# Redesigning a nanobody against a bacterial formyltransferase

The target was a bacterial protein annotated as phosphoribosylglycinamide formyltransferase, and the binder was a 112-residue nanobody. All structures and binding outcomes here were computed, not measured.

Target sequence: MSAVRRPARARPAAPAPRREASAGSAAILERLRAICLALPEAREKLSHGEPTWFAGGGKVFAMFDDHHHGARHVSVWLPAPPGAQSVLIANDPERFFRPPYLGHRGWVGVVLDGRPRWPFVAELVEQAYRLVAAPRLVARLDER

Starting nanobody: EVQLVESGGGLVQAGGSLRLSCVASGIDVSTHAMAWYRQPPGNERDWVATIYGRMKYYADSVKGRFTVSRDNAKNTLYLQMNSLEPEDTATYYCWDYHDDIWGQGTLVTVSS

The two are predicted to dock like this:
Amino acid sequence: MSAVRRPARARPAAPAPRREASAGSAAILERLRAICLALPEAREKLSHGEPTWFAGGGKVFAMFDDHHHGARHVSVWLPAPPGAQSVLIANDPERFFRPPYLGHRGWVGVVLDGRPRWPFVAELVEQAYRLVAAPRLVARLDER
Amino acid sequence: EVQLVESGGGLVQAGGSLRLSCVASGIDVSTHAMAWYRQPPGNERDWVATIYGRMKYYADSVKGRFTVSRDNAKNTLYLQMNSLEPEDTATYYCWDYHDDIWGQGTLVTVSS
């Protein structure tokens, strides 16, 4: 069903109910937020109801998702270099998945509600940041 | 200005090995997502391998036979290709994700 009955949602994100964080989801978000905001000039904004982190005034390096659009899990979506999505999913399909909307651009979803290894999540977030951040921000990270 | 220069291609018999090099200038390969692609004759470019940070990724068709690496002191990206098959015949390109810059390519021909 998906139709043009419609105002232009092409991906009609049906009218999403207002997002409510569960108790477990809130704790996961706080841990992820701390990781993201530790990066130089990281900024948080809501994007379609979910926390999203930007490298300065520039590009998104992480998007939180708490069951939005039918997702099974609490997760973070990250930009990734070529091949990373498919290889990560093949090697650990319980932890990695192709997120909706951005998966075709090579983004990878990382499951967070299944006891993730948080140091590894932090490494993935930093690598995503380095992938999209302006060179001066990457240089600041290298100076730490 | 970013430049990438591949070398090391040539003619090799099936089962043989080659090491390709990609010398970079204008960037620091240790901080960029770098990749190898290949274009078989008459076909589109296919992804081969990526190196980014400590992470290395390989296409299924080359996994176990090819290894991507880099030498940060020489600002050079490598592709070690072992157990070559005729299907590996292609022009090989290195690519800098961050700047969207390609090298000129180096031809690898694997004869049966």
């Amino acid at each position: 069903m998906s139709a043009v009955r419609r105002p232009a949602r092409a991906r009609p994100a049906a009218p999403a109910p207002r997002r409510e964080a569960s108790a477990g989801s809130a704790a996961i978000l706080e841990r992820l937020r701390a990781i993201c905001l530790a990066l130089p000039e990281a900024r948080e904004k809501l994007s379609h109801g979910e926390p999203t982190w930007f490298a300065g005034g520039g590009k998104v390096f992480a998007m939180f998702d708490d069951h939005h659009h039918g997702a099974r899990h609490v997760s973070v979506w990250l930009p990734a270099p070529p091949g990373a999505q498919s290889v990560l999913i093949a090697n650990d399909p319980e932890r990695f998945f192709r997120p909706p909307y951005l998966g075709h651009r090579g983004w990878v979803g990382v499951v967070l509600d299944g006891r993730p290894r948080w140091p590894f999540v932090a490494e993935l977030v930093e690598q995503a940041y380095r992938l999209v951040a302006a060179p001066r921000l990457v240089a600041r990270l290298d100076e730490r | 200005e970013v430049q990438l220069v591949e070398s090391g291609g040539g003619l090799v018999q099936a089962g043989g090995s080659l090491r390709l090099s990609c010398v970079a200038s204008g960037i620091d390969v240790s901080t960029h997502a770098m990749a190898w692609y290949r274009q078989p004759p008459g076909n589109e470019r296919d992804w081969v391998a990526t190196i980014y940070g400590r992470m290395k990724y390989y296409a299924d068709s080359v996994k176990g036979r090819f290894t991507v690496s880099r030498d940060n002191a020489k600002n050079t990206l490598y592709l070690q290709m072992n157990s070559l098959e005729p299907e590996d015949t292609a022009t090989y390109y290195c690519w800098d994700y961050h700047d969207d810059i390609w090298g000129q390519g180096t031809l690898v021909t694997v004869s049966s």

The site combined a loop (Pro81, Pro82, Gly83), the helix after it (including Ala84 and Val87), and a helical stretch from Phe120 through Gln127 to Arg130 and Leu131, with Asp142 nearby.

In the starting nanobody, numbered sequentially along its chain, Trp47, Thr50 and Trp95 gathered around target Pro82. Binder Tyr57 lay against Gly83, Ala84, Val87 and Leu88, while Tyr52, Tyr97 and His98 met target Leu131. Each round changed the best design so far, the template, and was compared with it.

Round 1. S30R/T31S/G53R gave a predicted gain and became the template. In CDR2, Gly53 had only grazed target Gln127, whereas arginine hydrogen-bonded to it and lay against Arg130, despite their like charges. Binder His98 also gained a bond to the Leu131 backbone. Neither new CDR1 residue made steady contact, so Arg53 was a plausible contributor, though its effect was not isolated.

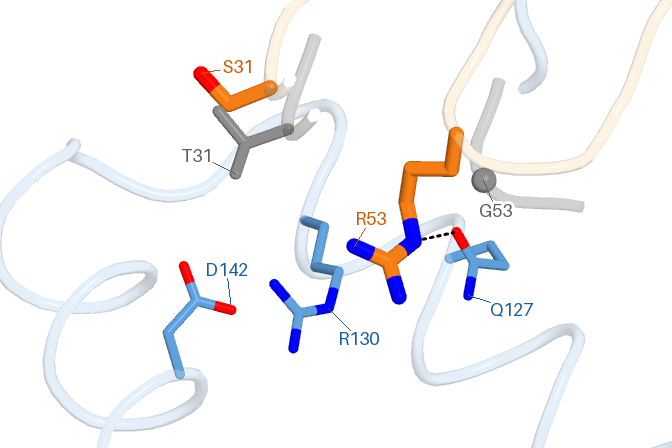
G53R and T31S near target Gln127, Arg130 and Asp142, with old side chains in gray, new ones in orange and target residues in blue. Each close-up shows one of several predicted models, with close polar atoms joined by dashes; the discussion ignores those that don't recur across predictions.

Round 2. T50I/R54S ranked far lower, and no reliable binding pose emerged. Thr50 in CDR2 had rested on target Pro82 and hydrogen-bonded to its backbone, while Arg54 had no steady partner. Isoleucine is bulkier than threonine and lacks its hydroxyl, making position 50 the likelier cause.

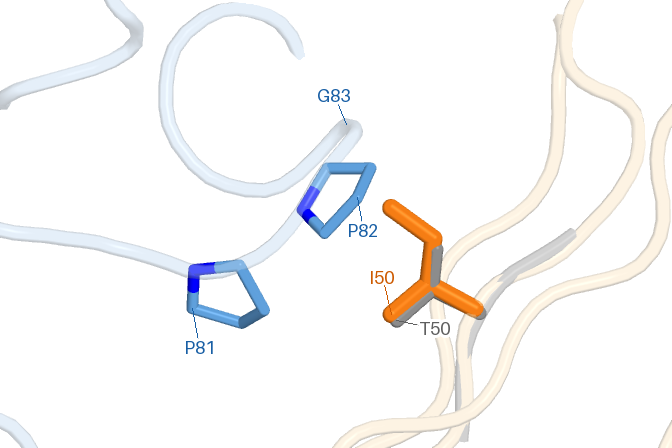
T50I laid onto the template's pose, beside target Pro81, Pro82 and Gly83.

Round 3. T50I/R54K also brought a large predicted loss, again without a dependable pose. Keeping the positive charge at binder position 54 offered no rescue, which strengthened the suspicion that isoleucine fitted poorly against target Pro82.

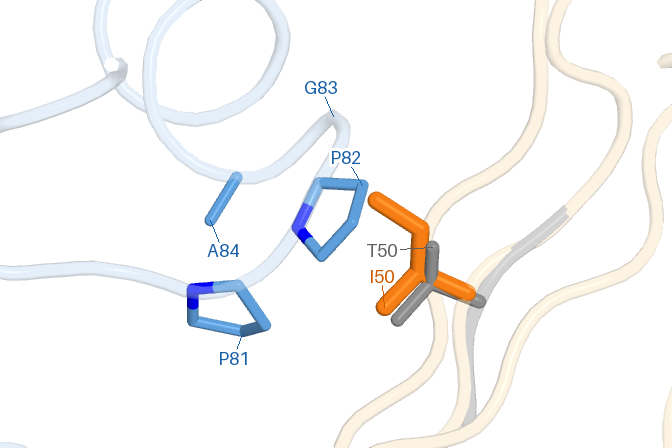
T50I overlaid on the template's pose, with target Pro81 through Ala84.

Round 4. R54K/Y57I ranked lower. Position 54 stayed out of steady contact. Tyr57, also in CDR2, had covered target Gly83, Ala84 and Val87, but isoleucine reached only the first two. The shorter, branched side chain probably covered this nonpolar patch less well than a flat ring.

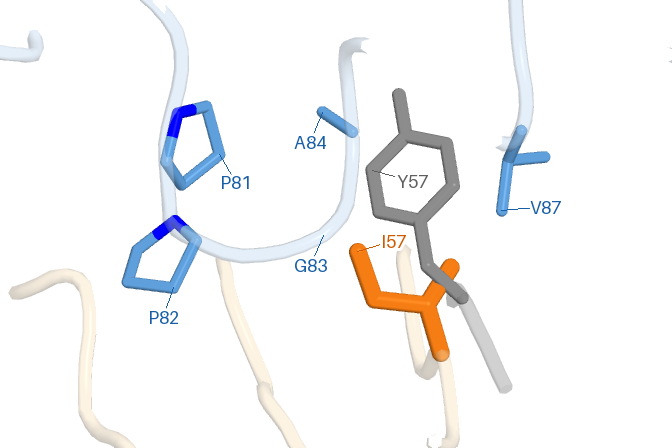
Y57I beside target Pro81, Pro82, Gly83, Ala84 and Val87.

Round 5. H98F, in CDR3, produced a large predicted loss. Phenylalanine still touched target Leu131 but could not reproduce histidine's hydrogen bond to its backbone. A polar ring may suit this spot better, although one bond may not explain so large a drop.

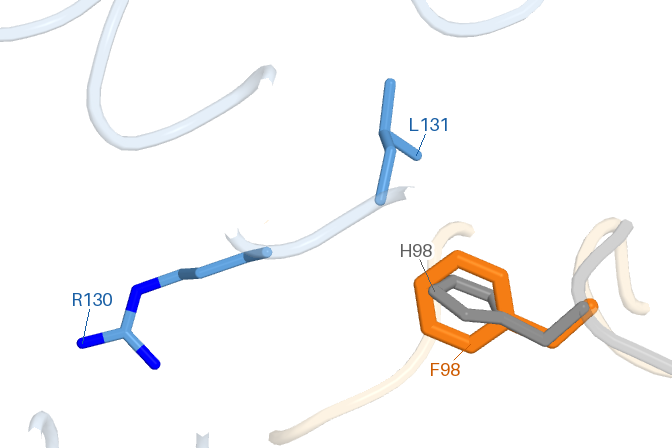
H98F next to target Arg130 and Leu131.

Round 6. R53Q left the ranking about level, and the template kept arginine. Glutamine only brushed target Gln127 and Arg130, giving up a hydrogen bond and some packing. Removing the repulsion with Arg130 may have offset those losses.

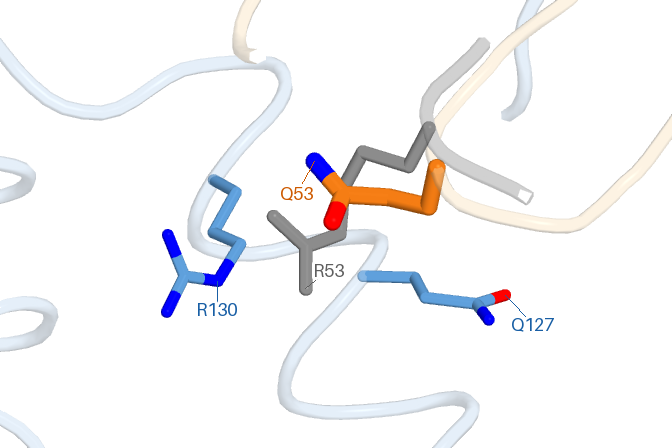
R53Q near target Gln127 and Arg130.

Round 7. With A33V, the design ranked far lower. This CDR1 alanine had made glancing contact with target Pro81 and Leu131. Valine pressed on Leu131 and the pose shifted: binder Thr50 lost its packing on Pro82, and Tyr52 lost Pro81 and its bond to the Gln127 backbone, meeting Arg130 instead. There seemed to be little room for extra bulk.

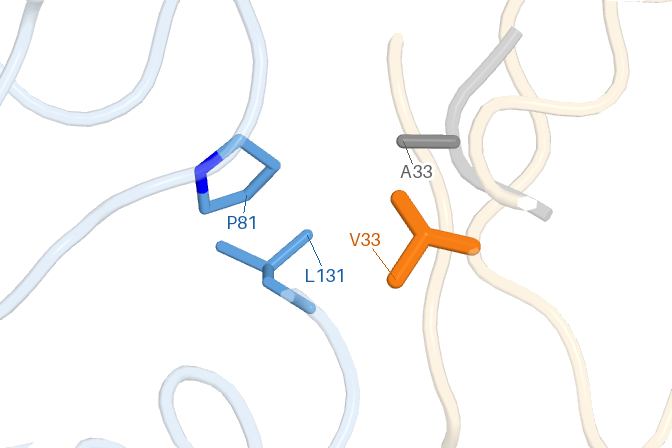
A33V with target Pro81 and Leu131.

Round 8. Y57H led to a large predicted loss. Histidine kept contact with target Ala84 and Val87 but let go of Gly83. Its smaller, more polar ring was probably a poor cover for this nonpolar surface.

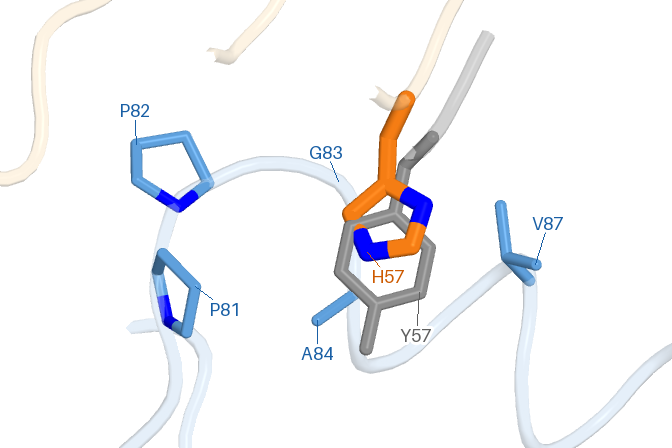
Y57H beside target Pro81, Pro82, Gly83, Ala84 and Val87.

Round 9. T50S/Y58H ranked lower. Serine preserved the hydrogen bond to the target's Pro82 backbone but, lacking threonine's methyl group, no longer packed there. Binder Tyr52 moved its backbone bond from Gln127 to Arg130, while position 58 skimmed Val87 both before and after. Threonine's methyl may therefore have mattered, though Y58H could share responsibility.

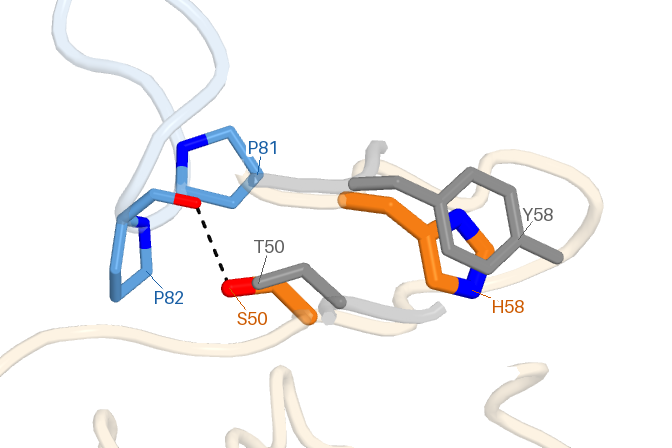
T50S and Y58H, shown with target Pro81 and Pro82.

Round 10. T50N/R54K/Y58Q came out as a large predicted loss, with no trustworthy pose. Of the replaced CDR2 residues, only Thr50 had been firmly engaged. Asparagine can hydrogen-bond, but its different shape may not fit against target Pro82. The three changes could not be separated.

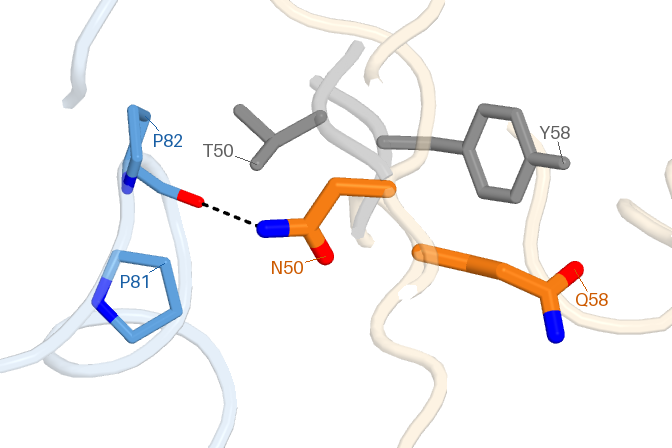
T50N and Y58Q, shown with target Pro81 and Pro82.

Round 11. V29L/M55F ranked higher and was carried forward as the template. Met55 in CDR2 had hardly reached target Gln127, whereas phenylalanine packed against it, plausibly because a rigid ring offers a broad face to the helix. Position 29 in CDR1 made no steady contact either way, but an indirect contribution remained possible.

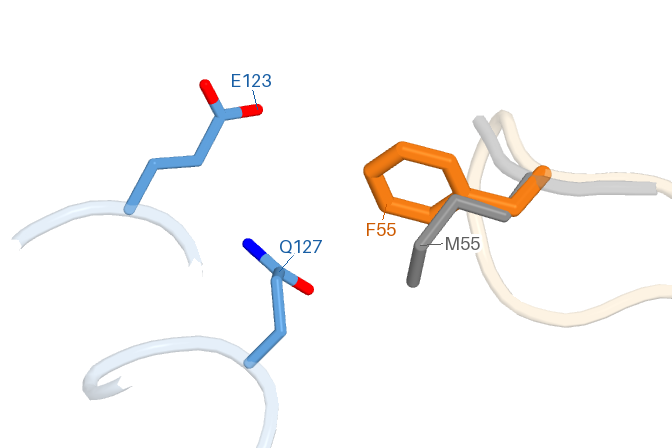
M55F next to target Glu123 and Gln127.

Round 12. A35G/Y57E/Y97R ranked far lower and adopted a different pose. Binder Gly35 lost alanine's light touch on target Pro82. Glu57 left Ala84, hydrogen-bonded to Ser86 and packed on Ser86, Val87 and Ala90. In CDR3, Arg97 met Gly83 instead of the Pro82 and Leu131 that tyrosine had covered. Replacing two aromatic rings with charges probably suited these nonpolar surfaces badly.

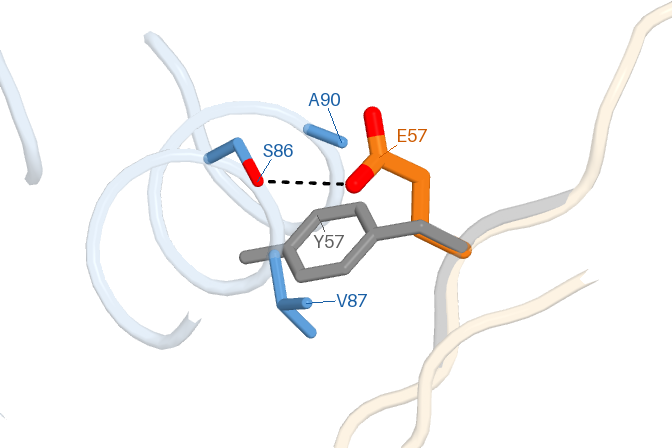
Y57E with target Ser86, Val87 and Ala90, the old binder laid onto the new pose.

Round 13. A35I made no real difference to the ranking and was not kept. Isoleucine in CDR1 packed on target Pro82, which alanine had only grazed, but binder Thr50 shifted its packing from Pro82 to Pro81. Binder Tyr52 gained packing on Gln127, and His98 lost its bond to Leu131. The trades apparently balanced.

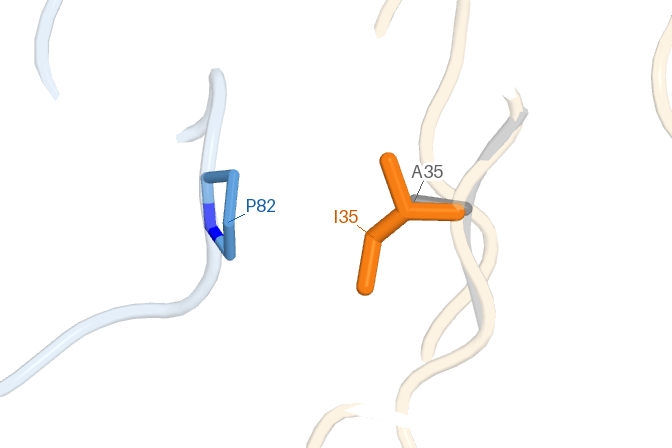
A35I beside target Pro82, the old binder laid onto the new pose.

Round 14. For A33W/T50S/Y52H, the predicted loss was large and no pose was convincing. The changes put a bulky ring near target Pro81 and Leu131, removed the methyl beside Pro82, and replaced a tyrosine bonded to the Gln127 and Leu131 backbones. Crowding by tryptophan would fit the A33V result, but no single cause was isolated.

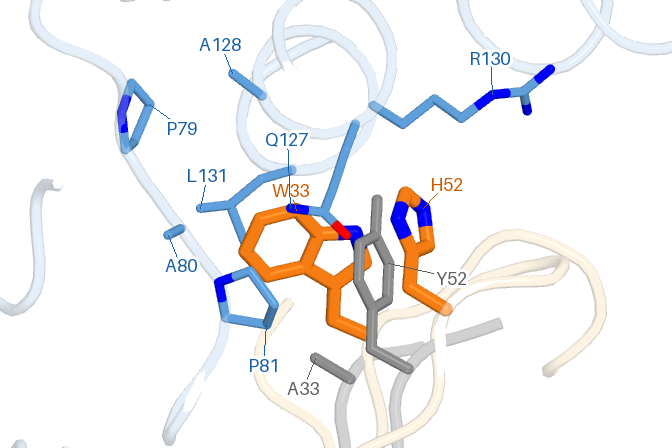
Y52H and A33W among target Pro79, Ala80, Pro81, Gln127, Ala128, Arg130 and Leu131.

Round 15. Y52S delivered a predicted gain and became the template. This CDR2 tyrosine had packed on target Pro81 and Leu131 and made backbone bonds to Gln127 and Leu131; serine simply hydrogen-bonded to Gln127. The pose shifted, and binder Arg53 and Arg54 formed salt bridges with target Asp142 and Glu126, respectively, although Arg53 lost its bond to Gln127 and His98 its bond to Leu131. Removing the ring seems to have let CDR2 settle against the acidic residues.

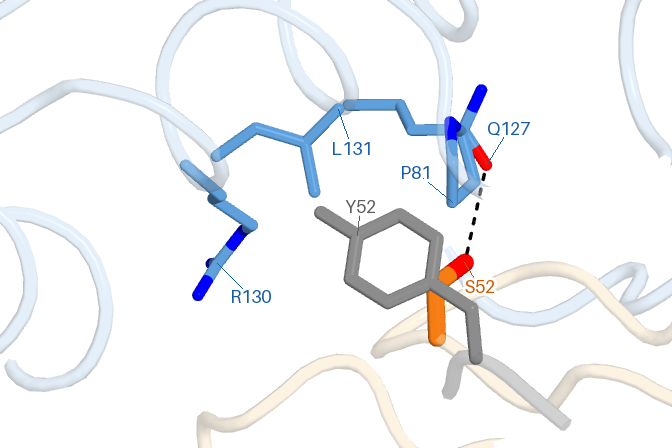
Y52S with target Pro81, Gln127, Arg130 and Leu131.

Round 16. R54K/Y57F ranked about the same, so the template stood. Lysine packed on target Glu123 in place of arginine's salt bridge to Glu126. Phenylalanine held Ala84 and Val87 and added Leu88, but lost tyrosine's contacts with Pro81, Gly83 and Gln127. New hydrogen bonds from binder Ser31 to Arg130 and Asp142 may have compensated.

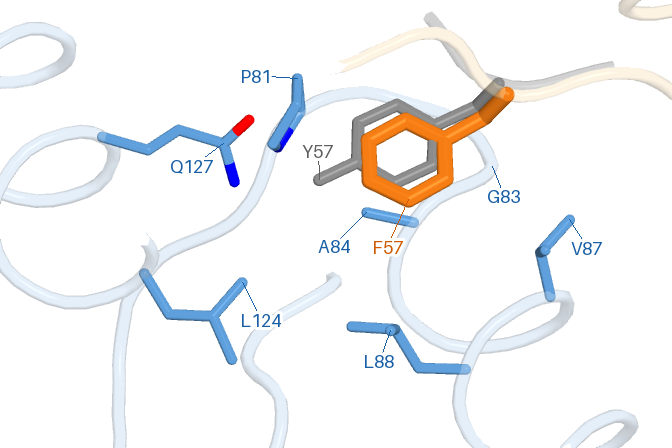
Y57F among target Pro81, Gly83, Ala84, Val87, Leu88, Leu124 and Gln127.

Round 17. Y57S/Y97W ended in a large predicted loss, without a credible pose. Serine removed the ring that had stretched from target Pro81 and Val87 to Gln127, while tryptophan enlarged the residue resting on Leu131. The earlier changes at position 57 pointed to the missing ring, though tryptophan may also have contributed.

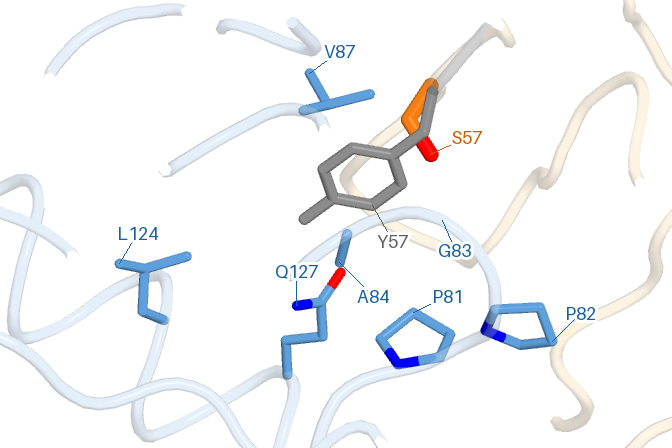
Y57S laid onto the template's pose, with target Pro81 through Ala84, Val87, Leu124 and Gln127.

The best design came from round 15 and carried V29L/S30R/T31S/Y52S/G53R/M55F. It ranked far higher than the starting nanobody, with a confidently predicted interface.

Final nanobody: EVQLVESGGGLVQAGGSLRLSCVASGIDLRSHAMAWYRQPPGNERDWVATISRRFKYYADSVKGRFTVSRDNAKNTLYLQMNSLEPEDTATYYCWDYHDDIWGQGTLVTVSS

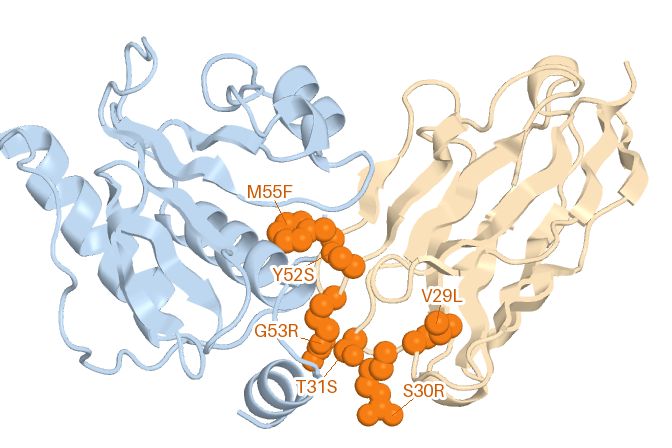
The final complex, with the target in pale blue, the binder in pale orange and side chains that differ from the start as orange spheres.

The predictions favored a close fit around target Pro82, supplied by binder Trp47, Trp95 and Thr50, whose hydroxyl and methyl both appeared useful. They favored a large aromatic ring at binder position 57 over Ala84 and Val87, with tyrosine retained and phenylalanine tolerated alongside R54K. Binder Tyr97 covered Leu131.

Along the target's Phe120 to Leu131 helix, the preferred design placed a small, polar serine at binder position 52 to bond with Gln127, and Phe55 across Phe120, Glu123, Leu124 and Gln127. Binder Arg53 and Arg54 paired with Asp142 and Glu126, though neither arginine was shown to be essential.

The predictions argued against enlarging binder Ala33, replacing Thr50, or putting small, branched or charged residues at position 57, although several of those changes were tried only in combination. They also preferred His98 to phenylalanine, even though its hydrogen bond to target Leu131 proved dispensable.